This lesson is about binding the divalent-cation tolerance protein CutA from Aliikangiella.

Target sequence: MSHSESSDYKLCLTTVDNKSVAKEIALSLVQQKLVACVNVCSNLTSFYQWEGEIVEDREFLLLMKTSSLKIDELSAKLAEVHPYEVPEFIVLPIESGSQEYLDWISRSLE

Starting antibody, heavy chain (H:) and light chain (L:), each numbered sequentially: VH: EVQLVESGGGLVQPGGSLRLSCAASGFTVGDRHMVWVRQAPGKGLEWVAFIKHGTNETYYADTMKGRFTISRDNSKNTLYLQMNSLRAEDTAVYYCTREYGRGKDPAVWGQGTLVTVSS VL: DIQMTQSPSSLSASVGDRVTITCSASSSVIVLYWYQQKPGKSPKPWIYRNDNLASGVPSRFSGSGSGTDFTLTISSLQPEDFATYYCQHWNNKSRTFGQGTKVEIK

A model of the two together, with the target as the first chain:
Amino acid sequence: MSHSESSDYKLCLTTVDNKSVAKEIALSLVQQKLVACVNVCSNLTSFYQWEGEIVEDREFLLLMKTSSLKIDELSAKLAEVHPYEVPEFIVLPIESGSQEYLDWISRSLE
Amino acid sequence: EVQLVESGGGLVQPGGSLRLSCAASGFTVGDRHMVWVRQAPGKGLEWVAFIKHGTNETYYADTMKGRFTISRDNSKNTLYLQMNSLRAEDTAVYYCTREYGRGKDPAVWGQGTLVTVSS
Amino acid sequence: DIQMTQSPSSLSASVGDRVTITCSASSSVIVLYWYQQKPGKSPKPWIYRNDNLASGVPSRFSGSGSGTDFTLTISSLQPEDFATYYCQHWNNKSRTFGQGTKVEIK
Repeated sequence: MSHSESSDYKLCLTTVDNKSVAKEIALSLVQQKLVACVNVCSNLTSFYQWEGEIVEDREFLLLMKTSSLKIDELSAKLAEVHPYEVPEFIVLPIESGSQEYLDWISRSLE
Repeated sequence: EVQLVESGGGLVQPGGSLRLSCAASGFTVGDRHMVWVRQAPGKGLEWVAFIKHGTNETYYADTMKGRFTISRDNSKNTLYLQMNSLRAEDTAVYYCTREYGRGKDPAVWGQGTLVTVSS
Repeated sequence: DIQMTQSPSSLSASVGDRVTITCSASSSVIVLYWYQQKPGKSPKPWIYRNDNLASGVPSRFSGSGSGTDFTLTISSLQPEDFATYYCQHWNNKSRTFGQGTKVEIK
């Protein structure tokens, strides 16, 4: 096994335009232990350029808490099931957190 | 206006080959997921092949058994389906489709081109 | 490939009836689409990403379900709704259709 013990924790972001799909993605990721937790944030208003126009959309933001060891698998799973042609997948380091919470993330991914 | 126009269908003998074309307008074919779907007379829809946007990564329905090849030519804005070793059960209308994009960007279907495999 | 089974294969109904079509997958599906097709025409996108109505689709249509079982419902059938409806599973590698459900006038 070529990883350090879960010393690096990550907050990952993705968005999708459908509540049912957001829920199913979240459940699948937790069940497969690719993330410890997903927060699904409703009522996101998104503005972006698409096909030469600025689009206003309602989306759902998925906040995913995991470890660095899971990032490659998480990215691959999202690429498999996410309905967008160019899905958002942004990885942010968790600079710090309570040790009990970070330990819980590690245990949830075992 | 986004349009897909299939061509290249016709009558062919068993064991023969055909190449179907799908001319796209109103968008760049290389930027989108593109699919061939067929429908035998009086039957339902059956996906045939899929080519992923931005790459040449391709996937095929299990039933095609390596006889069909999906490809595209971005310089001609055209999707292709090469069909080899044709059989009577390949008789169908073949549709070219662009899948739903992000947000409310609609899926688009062509009118279809008929392939008849008969001796 | 995931197998998609629609039920019923056909049904007869009257204008004003509530119609329910089911689509069952051989394994869990996250993203599902529905299409409407009338004789001699190409299929039209109808419901995308499980429960979103395509542009121009009347609000009497709805999609629901998750996992292996999905439903298309027409709350009050109208004359223009007599057609064949197909479900389609979606992921980055496959796009399997159900066999279709034909809705006919009674």

Every structure here, and every shift in binding from one design to the next, is a computed prediction that no experiment has confirmed.

Problem: Kindly say what you would expect H:Arg102 to Ser, in CDR-H3, and L:Asn92 to Asp, in CDR-L3, to do together to the strength of binding, if anything.

Solution: Probably weaken it, and by a wide predicted margin, so the starting design remains the best design so far. H:Arg102 forms a salt bridge with the target's Glu59 and packs on its Tyr48, Trp50 and Tyr84. L:Asn92 pairs backbone to backbone with the target's Glu80. The new complex is modelled too uncertainly to read its contacts. Serine is short and uncharged, so it probably cannot replace arginine here, though the two mutations are not separated.

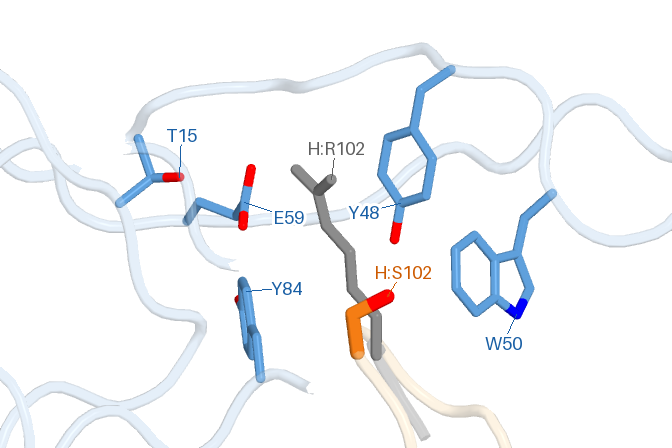
H:Arg102 to Ser, old side chain gray and new one orange, with the target's Thr15, Tyr48, Trp50, Glu59 and Tyr84 in blue. Throughout, dashed lines are the polar contacts of just the one model drawn; the text goes by what most predictions agree on, which may be fewer bonds.

Problem: With respect to the target, are H:Arg102 to Phe and H:Asp105 to Tyr, both in CDR-H3, predicted to be an improvement on the best design so far?

Solution: No, a large step backward by prediction, and the design is not carried forward. H:Arg102 has the contacts described above, while H:Asp105 hydrogen-bonds to the target's Trp50 and packs on it, despite lying near the like-charged Glu51. No trustworthy placement emerges for the new pair. Phenylalanine can offer aromatic packing but no charge for Glu59, which may be part of the trouble; the tyrosine's share is unknown.

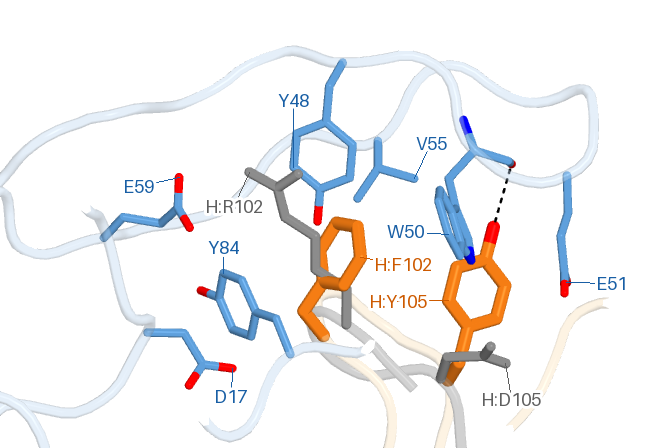
H:Arg102 to Phe and H:Asp105 to Tyr, with the target's Asp17, Tyr48, Trp50, Glu51, Val55, Glu59 and Tyr84.

Problem: True or false: H:Tyr100 to Trp, in CDR-H3, with L:Arg49 to Lys, in CDR-L2, makes the antibody a weaker binder of the target.

Solution: True, it is predicted to become weaker, and the best design so far stands. H:Tyr100 only grazes the target's Glu85. L:Arg49 does much more: a salt bridge to Asp17, a side-chain hydrogen bond to the backbone of Pro83, a backbone hydrogen bond to Asn18, and packing on Asn18 and Pro83. Lysine keeps the charge but has fewer hydrogen-bonding groups, a plausible handicap. The new contacts cannot be read with confidence, nor the blame divided.

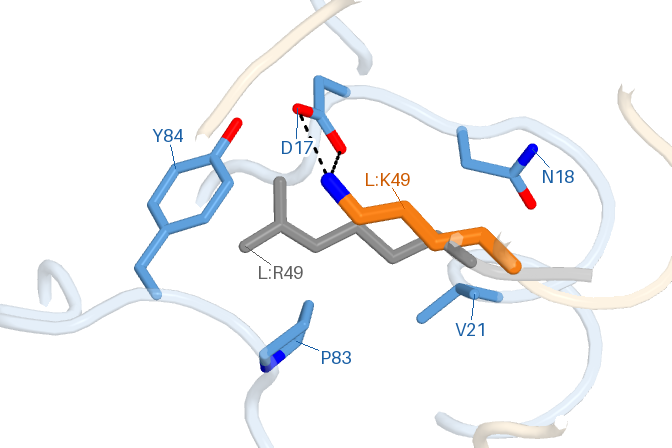
L:Arg49 to Lys, with the target's Asp17, Asn18, Val21, Pro83 and Tyr84.

Problem: I'm sorry to bother you, but could you say whether H:Gly103 to Leu, in CDR-H3, with L:Ile30 to Phe, in CDR-L1, is a favourable change for binding the target?

Solution: No, unfavourable by prediction, and the design is set aside. H:Gly103 lies lightly against the target's Asp17, Tyr48, Asp57 and Tyr84, and L:Ile30 packs on its Glu24 and Val81. Both replacements are bulkier, so crowding is a possible cause. The uncertain model of the new complex cannot confirm that, or show which mutation matters more.

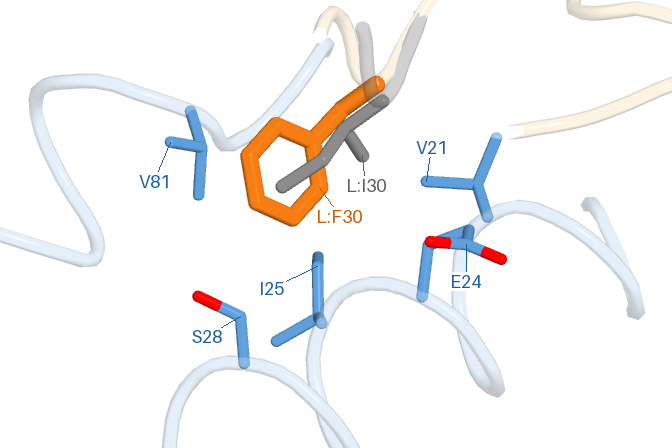
L:Ile30 to Phe, with the target's Val21, Glu24, Ile25, Ser28 and Val81.

Problem: Kindly let me know what you would expect H:Asp105 to Asn, in CDR-H3, and L:Asn52 to Asp, in CDR-L2, to do to the strength of binding.

Solution: Probably strengthen it: the pair is predicted to do better and becomes the best design so far. H:Asn105 gives up the hydrogen bond and packing on the target's Trp50, keeping only light contact there and with Glu51. L:Asp52 gains a hydrogen bond to the target's Asn18, and the backbone of H:Arg102 gains one to Glu85. Removing a negative charge near Glu51 may also help, but the trial cannot apportion the credit.

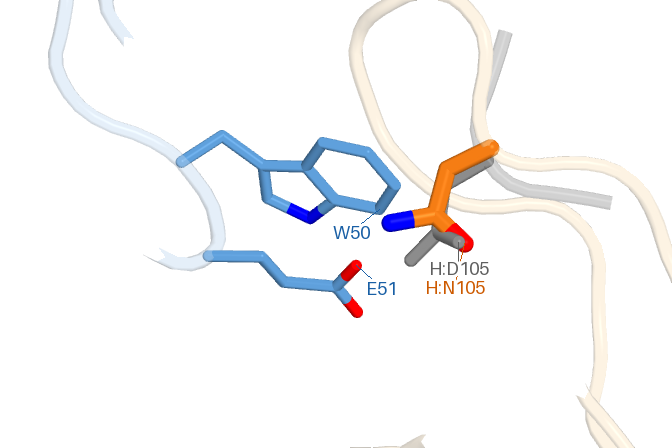
H:Asp105 to Asn, with the target's Trp50 and Glu51.

Problem: With respect to the target, is the H:Arg102 to His variant, changed only in CDR-H3, predicted to be an improvement on the best design so far?

Solution: No, a predicted step backward, so arginine stays. This time the mutation stands alone. Histidine packs on the target's Tyr48, Trp50 and Tyr84, gains a hydrogen bond to Tyr48, and keeps the backbone hydrogen bond to Glu85. What disappears is the salt bridge to Glu59. The likely inference is that this charge pairing is worth more than the contacts gained.

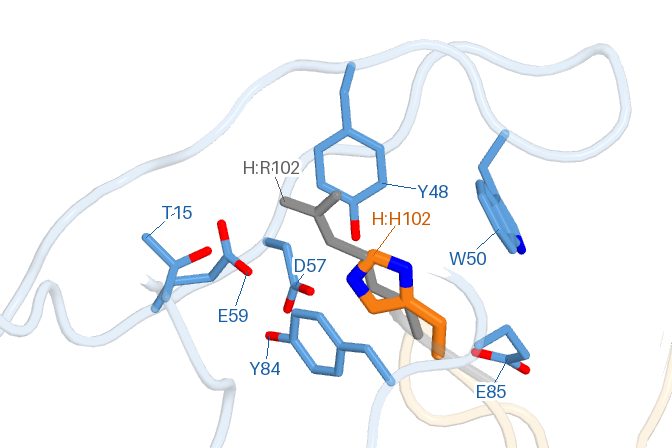
H:Arg102 to His, with the target's Thr15, Tyr48, Trp50, Asp57, Glu59, Tyr84 and Glu85.

Problem: True or false: H:His33 to Asn, in CDR-H1, with H:Asn105 to Asp, in CDR-H3, makes the antibody a weaker binder of the target.

Solution: False, it is predicted to become a stronger binder, and this is now the best design so far. H:Asp105 is back, with its hydrogen bond and packing on the target's Trp50, and again sits near the like-charged Glu51. H:Asn33 still packs on Glu85 and adds a backbone hydrogen bond to it. H:Arg32 now packs on Glu85 and H:Arg102 on Trp50, though the latter's backbone hydrogen bond to Glu85 is lost. Better polar contact may explain the gain, but either mutation could be responsible.

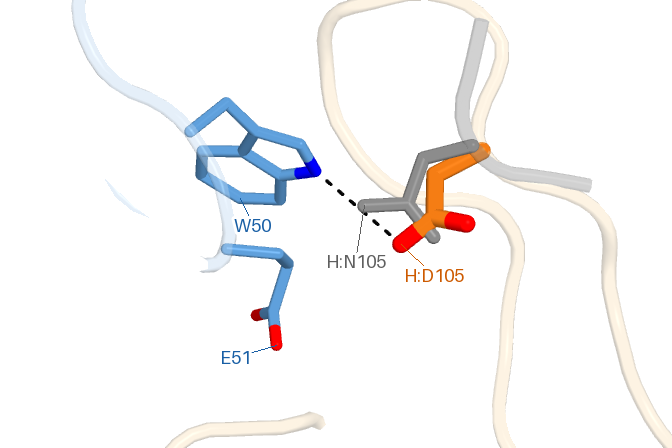
H:Asn105 to Asp, with the target's Trp50 and Glu51.

Problem: I'm sorry to bother you again, but is H:Asp31 to Ala, in CDR-H1, with H:Arg102 to Met, in CDR-H3, a favourable change for binding the target?

Solution: No, unfavourable by prediction, and neither mutation is kept. Methionine still packs on the target's Tyr48, Trp50 and Tyr84, and its backbone gains a hydrogen bond to Trp50, but the salt bridge to Glu59 is gone. Position 31 makes only slight contact, with Glu85 before and Glu51 after. L:Asn91 also stops packing on Glu80. An uncharged side chain seems a poor partner for Glu59, although alanine's effect is not isolated.

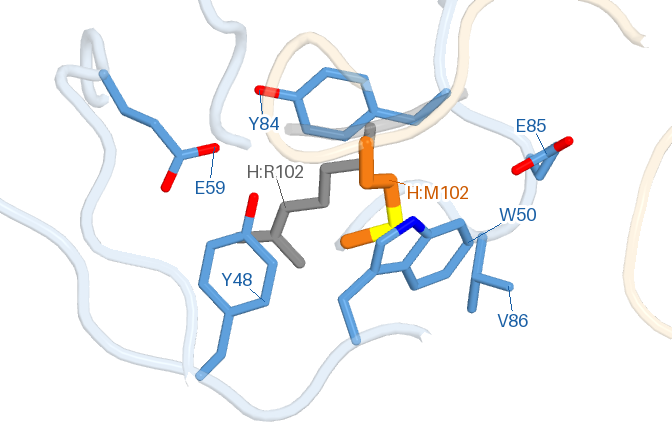
H:Arg102 to Met, with the target's Tyr48, Trp50, Glu59, Tyr84, Glu85 and Val86.

Problem: Kindly let me know what you would expect H:Val29 to Phe, in CDR-H1, to do to the strength of binding, if anything.

Solution: Probably strengthen it; the prediction favors phenylalanine, and the variant becomes the best design so far. Neither side chain has a steady contact with the target, so any benefit must be indirect. Nearby, H:Thr28 gains hydrogen bonds to the target's Glu51 through both backbone and side chain. Against that, H:Arg32 and H:Asn33 lose their packing on Glu85, and H:Asn33 its backbone hydrogen bond. The larger aromatic ring may resettle the loop, but the contacts do not fully explain the gain.

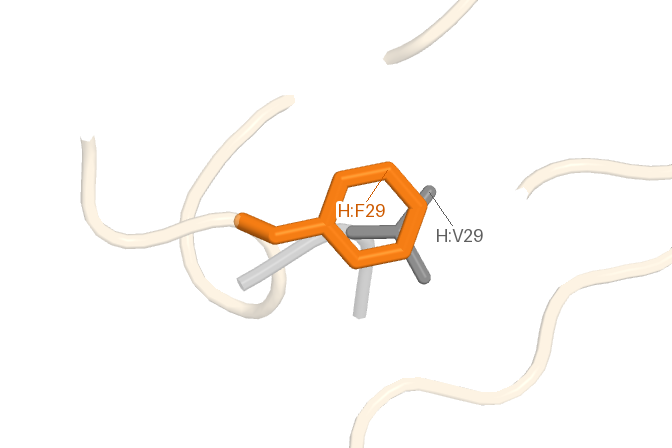
H:Val29 to Phe, with no target residue close enough to be drawn.

Problem: With respect to the target, is H:Arg102 to Trp, in CDR-H3, with L:Ile30 to Tyr, in CDR-L1, predicted to be an improvement on the best design so far?

Solution: No, a large step backward by prediction, and both original residues stay. H:Arg102 still joins its salt bridge to Glu59 with packing on the target's Tyr48, Trp50 and Tyr84. L:Ile30 packs on Glu24, Ile25 and Val81. Tryptophan is large and aromatic but carries no charge for Glu59, a likely weakness. The modelled complex is too unsure to show what either newcomer does.

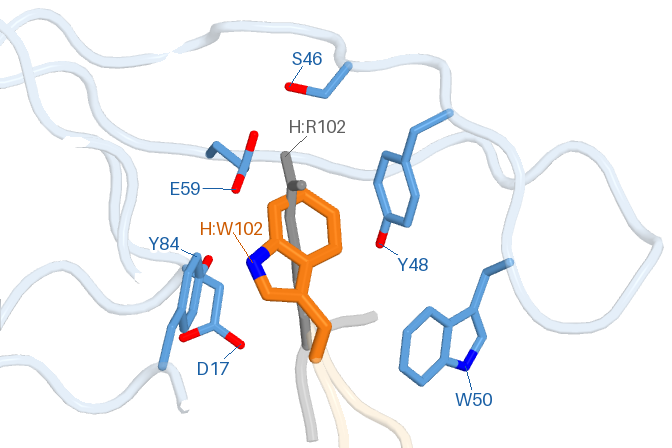
H:Arg102 to Trp, with the target's Asp17, Ser46, Tyr48, Trp50, Glu59 and Tyr84.

Problem: True or false: H:Arg32 to Ala, in CDR-H1, with H:His53 to Phe, in CDR-H2, makes the antibody a weaker binder of the target.

Solution: True, it is predicted to become much weaker, and the best design so far is unchanged. H:Arg32 packs on the target's Trp50 and forms a salt bridge with Glu85; alanine has no steady contact. H:His53 hydrogen-bonds to the backbone of Glu85, whereas phenylalanine only packs, on Glu85 and Val86. H:Thr28 also loses its side-chain hydrogen bond to Glu51, while the backbone of H:Arg102 gains one to Glu85. Losing a charge opposite Glu85 probably hurts, though the mutations came together.

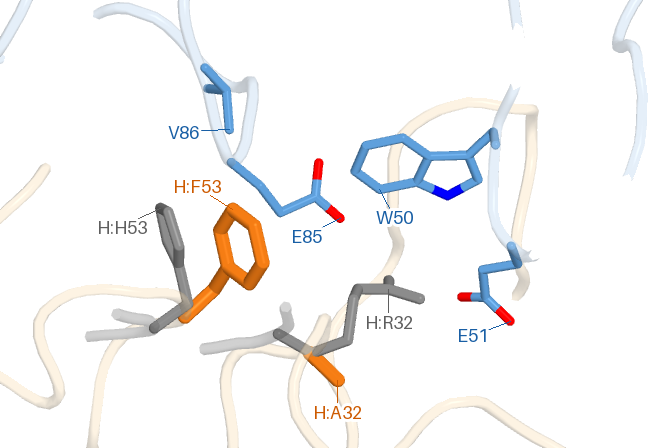
H:Arg32 to Ala and H:His53 to Phe, with the target's Trp50, Glu51, Glu85 and Val86.

Problem: I'm sorry to trouble you, but could you say whether H:Phe27 to Leu, in CDR-H1, with H:Arg102 to Leu, in CDR-H3, is favourable for binding the target?

Solution: No, unfavourable by prediction, and the design is dropped. Position 27 touches the target's Glu51 only lightly either way. H:Leu102 keeps packing on Tyr48, Trp50 and Tyr84 and gains a backbone hydrogen bond to Trp50, but loses the salt bridge to Glu59. H:Arg32 and H:Asn33 even regain contacts with Glu85. That the design still falls back suggests greasy packing cannot replace charge, with some doubt left by the second mutation.

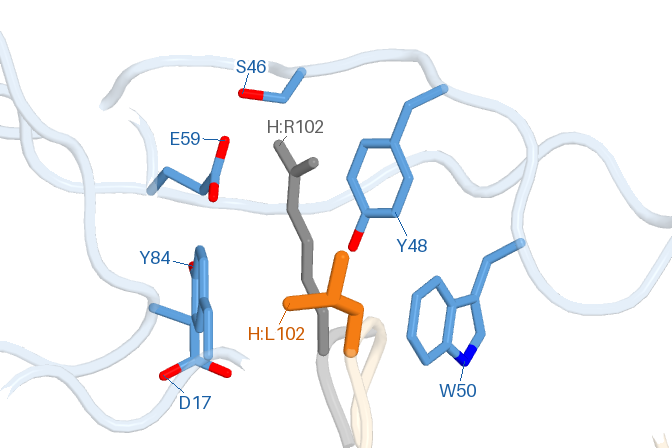
H:Arg102 to Leu, with the target's Asp17, Ser46, Tyr48, Trp50, Glu59 and Tyr84.

Problem: Kindly let me know what you would expect H:His53 to Phe, in CDR-H2, and H:Gly103 to Ile, in CDR-H3, to do to the strength of binding.

Solution: Probably weaken it, according to the prediction, so histidine and glycine remain. H:Phe53 packs on the target's Glu85 and Val86 but loses histidine's hydrogen bond to the backbone of Glu85. H:Gly103 gives up a backbone hydrogen bond to Tyr48, and isoleucine packs on Asp57 instead. L:Arg49 gains packing on Asp17, while L:Trp90 loses packing on His82. Trading polar contacts for greasy ones beside acidic residues looks unhelpful, but the two effects are entangled.

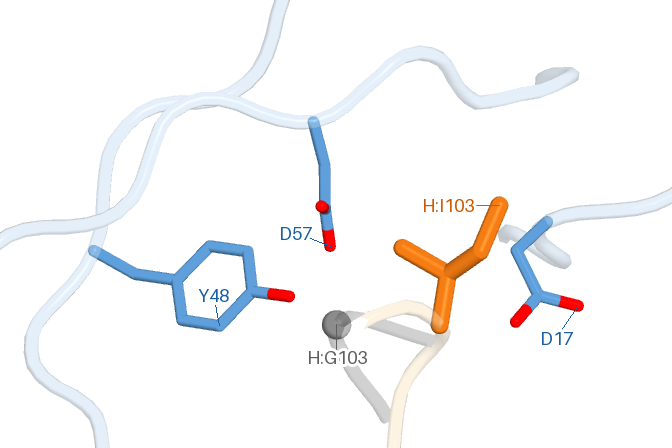
H:Gly103 to Ile, with the target's Asp17, Tyr48 and Asp57.

Problem: With respect to the target, is H:Gly103 to Ser, in CDR-H3, with L:Arg49 to His, in CDR-L2, predicted to be an improvement on the best design so far?

Solution: No, a large step backward by prediction, and the design is not adopted. H:Ser103 finds hydrogen bonds to the target's Asp17, through its backbone, and to Asp57, in place of the one to Tyr48. L:His49 keeps a hydrogen bond to Asp17 and packing on Asn18, Val21 and Pro83, but loses arginine's salt bridge and the backbone hydrogen bond to Asn18. The weaker charge pairing is a reasonable suspect, not a proven one, since both positions changed.

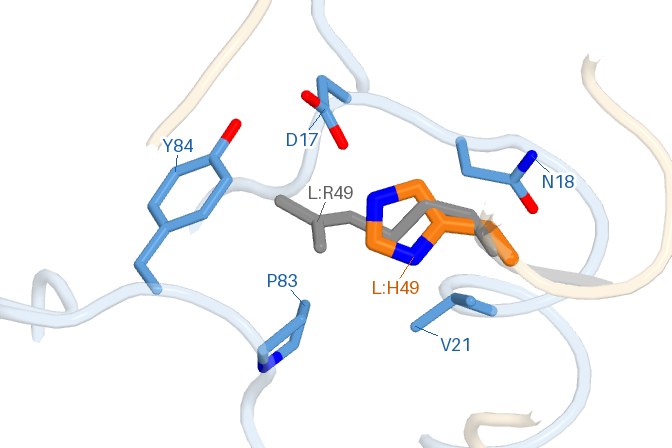
L:Arg49 to His, with the target's Asp17, Asn18, Val21, Pro83 and Tyr84.

Problem: True or false: H:Arg32 to Trp, in CDR-H1, with L:Trp90 to Met, in CDR-L3, makes the antibody a weaker binder of the target.

Solution: True, it is predicted to become much weaker, and the best design so far holds its place. H:Trp32 packs on the target's Trp50 and Glu51 and hydrogen-bonds to Glu51, but the salt bridge to Glu85 is lost. L:Trp90 packs on His82 and Pro83; methionine makes no steady contact. Losing a charge on one side and an aromatic surface on the other could both contribute, in unknown proportion.

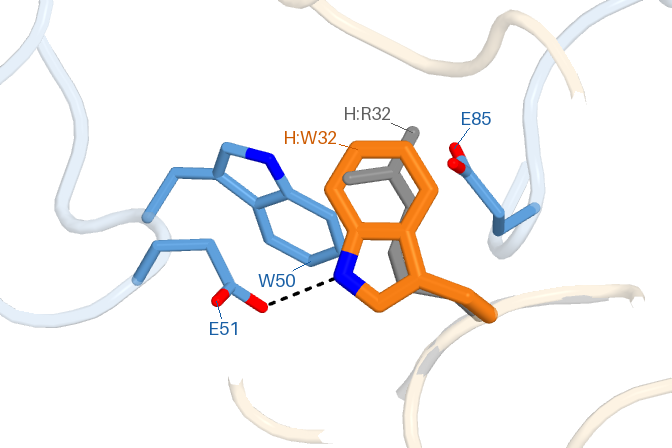
H:Arg32 to Trp, with the target's Trp50, Glu51 and Glu85.

Problem: I'm sorry to ask once more, but is L:Ile30 to Phe, on its own in CDR-L1, a favourable change for binding the target?

Solution: No, unfavourable by prediction, and isoleucine stays. Phenylalanine still packs on the target's Glu24, Ile25 and Val81, and reaches Ser28 as well. Yet L:Trp90 loses packing on His82, and L:Asn92 loses packing on Ala79. The larger ring may disturb its neighbors, so more contact at one position need not mean a better interface.

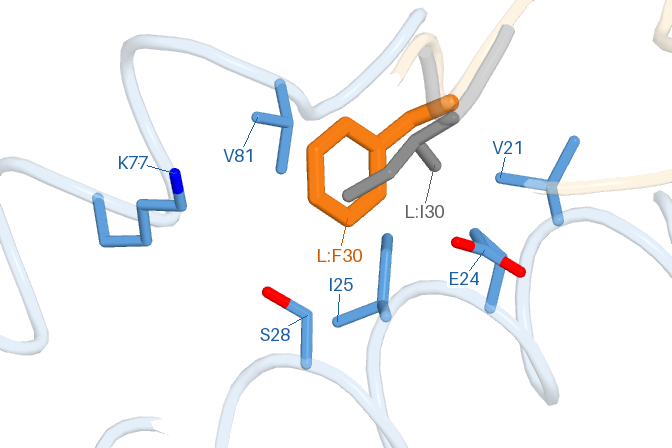
L:Ile30 to Phe, with the target's Val21, Glu24, Ile25, Ser28, Lys77 and Val81.

Problem: Kindly let me know what you would expect H:Arg32 to Lys, in CDR-H1, and H:Gly101 to Phe, in CDR-H3, to do to the strength of binding.

Solution: Probably weaken it, with a large predicted loss, so both mutations are left behind. H:Arg32 packs on the target's Trp50 and pairs with Glu85, while H:Gly101 lightly touches Asp17, Trp50 and Glu85. Lysine keeps the positive charge, so loss of charge cannot be the explanation. A bulky ring in place of glycine may not fit, but the new complex is modelled too poorly to tell.

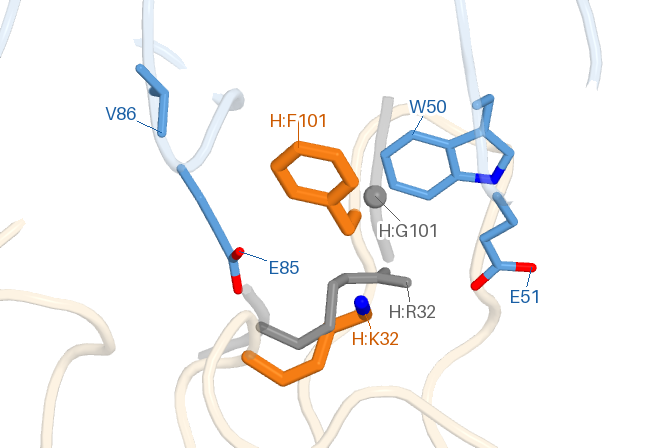
H:Arg32 to Lys and H:Gly101 to Phe, with the target's Trp50, Glu51, Glu85 and Val86.

Problem: With respect to the target, is H:Tyr100 to Phe, in CDR-H3, with L:Arg95 to Lys, in CDR-L3, predicted to be an improvement on the best design so far?

Solution: Yes, a predicted improvement, and the pair is carried forward. H:Phe100 only brushes the target's Pro83 and Glu85, and L:95 has no steady contact before or after. The changes appear elsewhere: L:Asn92 gains a hydrogen bond to the backbone of His82, L:Lys93 packs on Glu80, and the backbone of H:Gly103 hydrogen-bonds to Asp17 instead of Tyr48. Some packing on Glu24 and Ala79 is lost. The cause of the gain remains unclear, as does each mutation's share.

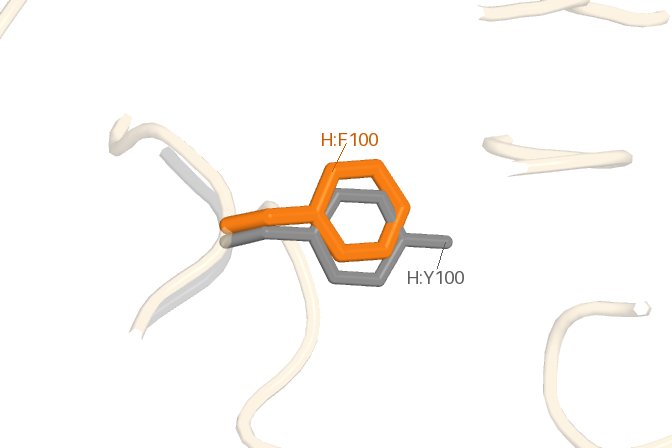
H:Tyr100 to Phe, with no target residue close enough to be drawn.

This last variant is the best overall, predicted to be far better than the start. It carries H:Phe29, H:Asn33, H:Phe100, L:Asp52 and L:Lys95.

Final design: VH: EVQLVESGGGLVQPGGSLRLSCAASGFTFGDRNMVWVRQAPGKGLEWVAFIKHGTNETYYADTMKGRFTISRDNSKNTLYLQMNSLRAEDTAVYYCTREFGRGKDPAVWGQGTLVTVSS VL: DIQMTQSPSSLSASVGDRVTITCSASSSVIVLYWYQQKPGKSPKPWIYRNDDLASGVPSRFSGSGSGTDFTLTISSLQPEDFATYYCQHWNNKSKTFGQGTKVEIK

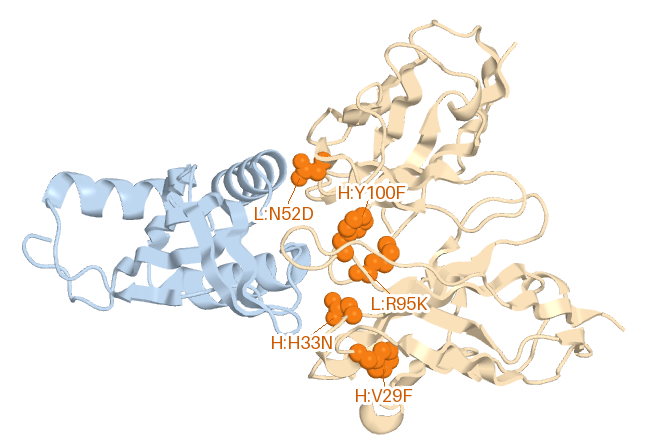
The whole final complex, target pale blue and antibody pale orange, with side chains that differ from the start as orange spheres.

What does this target want from a binder? The predictions favor positive charge opposite its acidic residues. H:102 is the clearest case: arginine pairs with Glu59 while packing on Tyr48, Trp50 and Tyr84, and all six replacements fare worse, histidine even on its own. Arginine is also favored at H:32, facing Glu85, and at L:49, facing Asp17, though every replacement there came with another mutation.

Around these anchors, the predictions favor a medium-sized greasy side chain at L:30, where phenylalanine alone does worse. They lean towards histidine at H:53, glycine at H:103 and tryptophan at L:90, all tested only in company. At H:105, aspartate and asparagine each appear in an improved design, so that choice stays open. L:Asp52 adds a hydrogen bond to Asn18, but its own value is not isolated.

Avoid giving up a salt bridge for greasy packing, or adding bulk where the fit is already close. Finally, look beyond direct contacts: H:Val29 to Phe is predicted to help without steadily touching the target.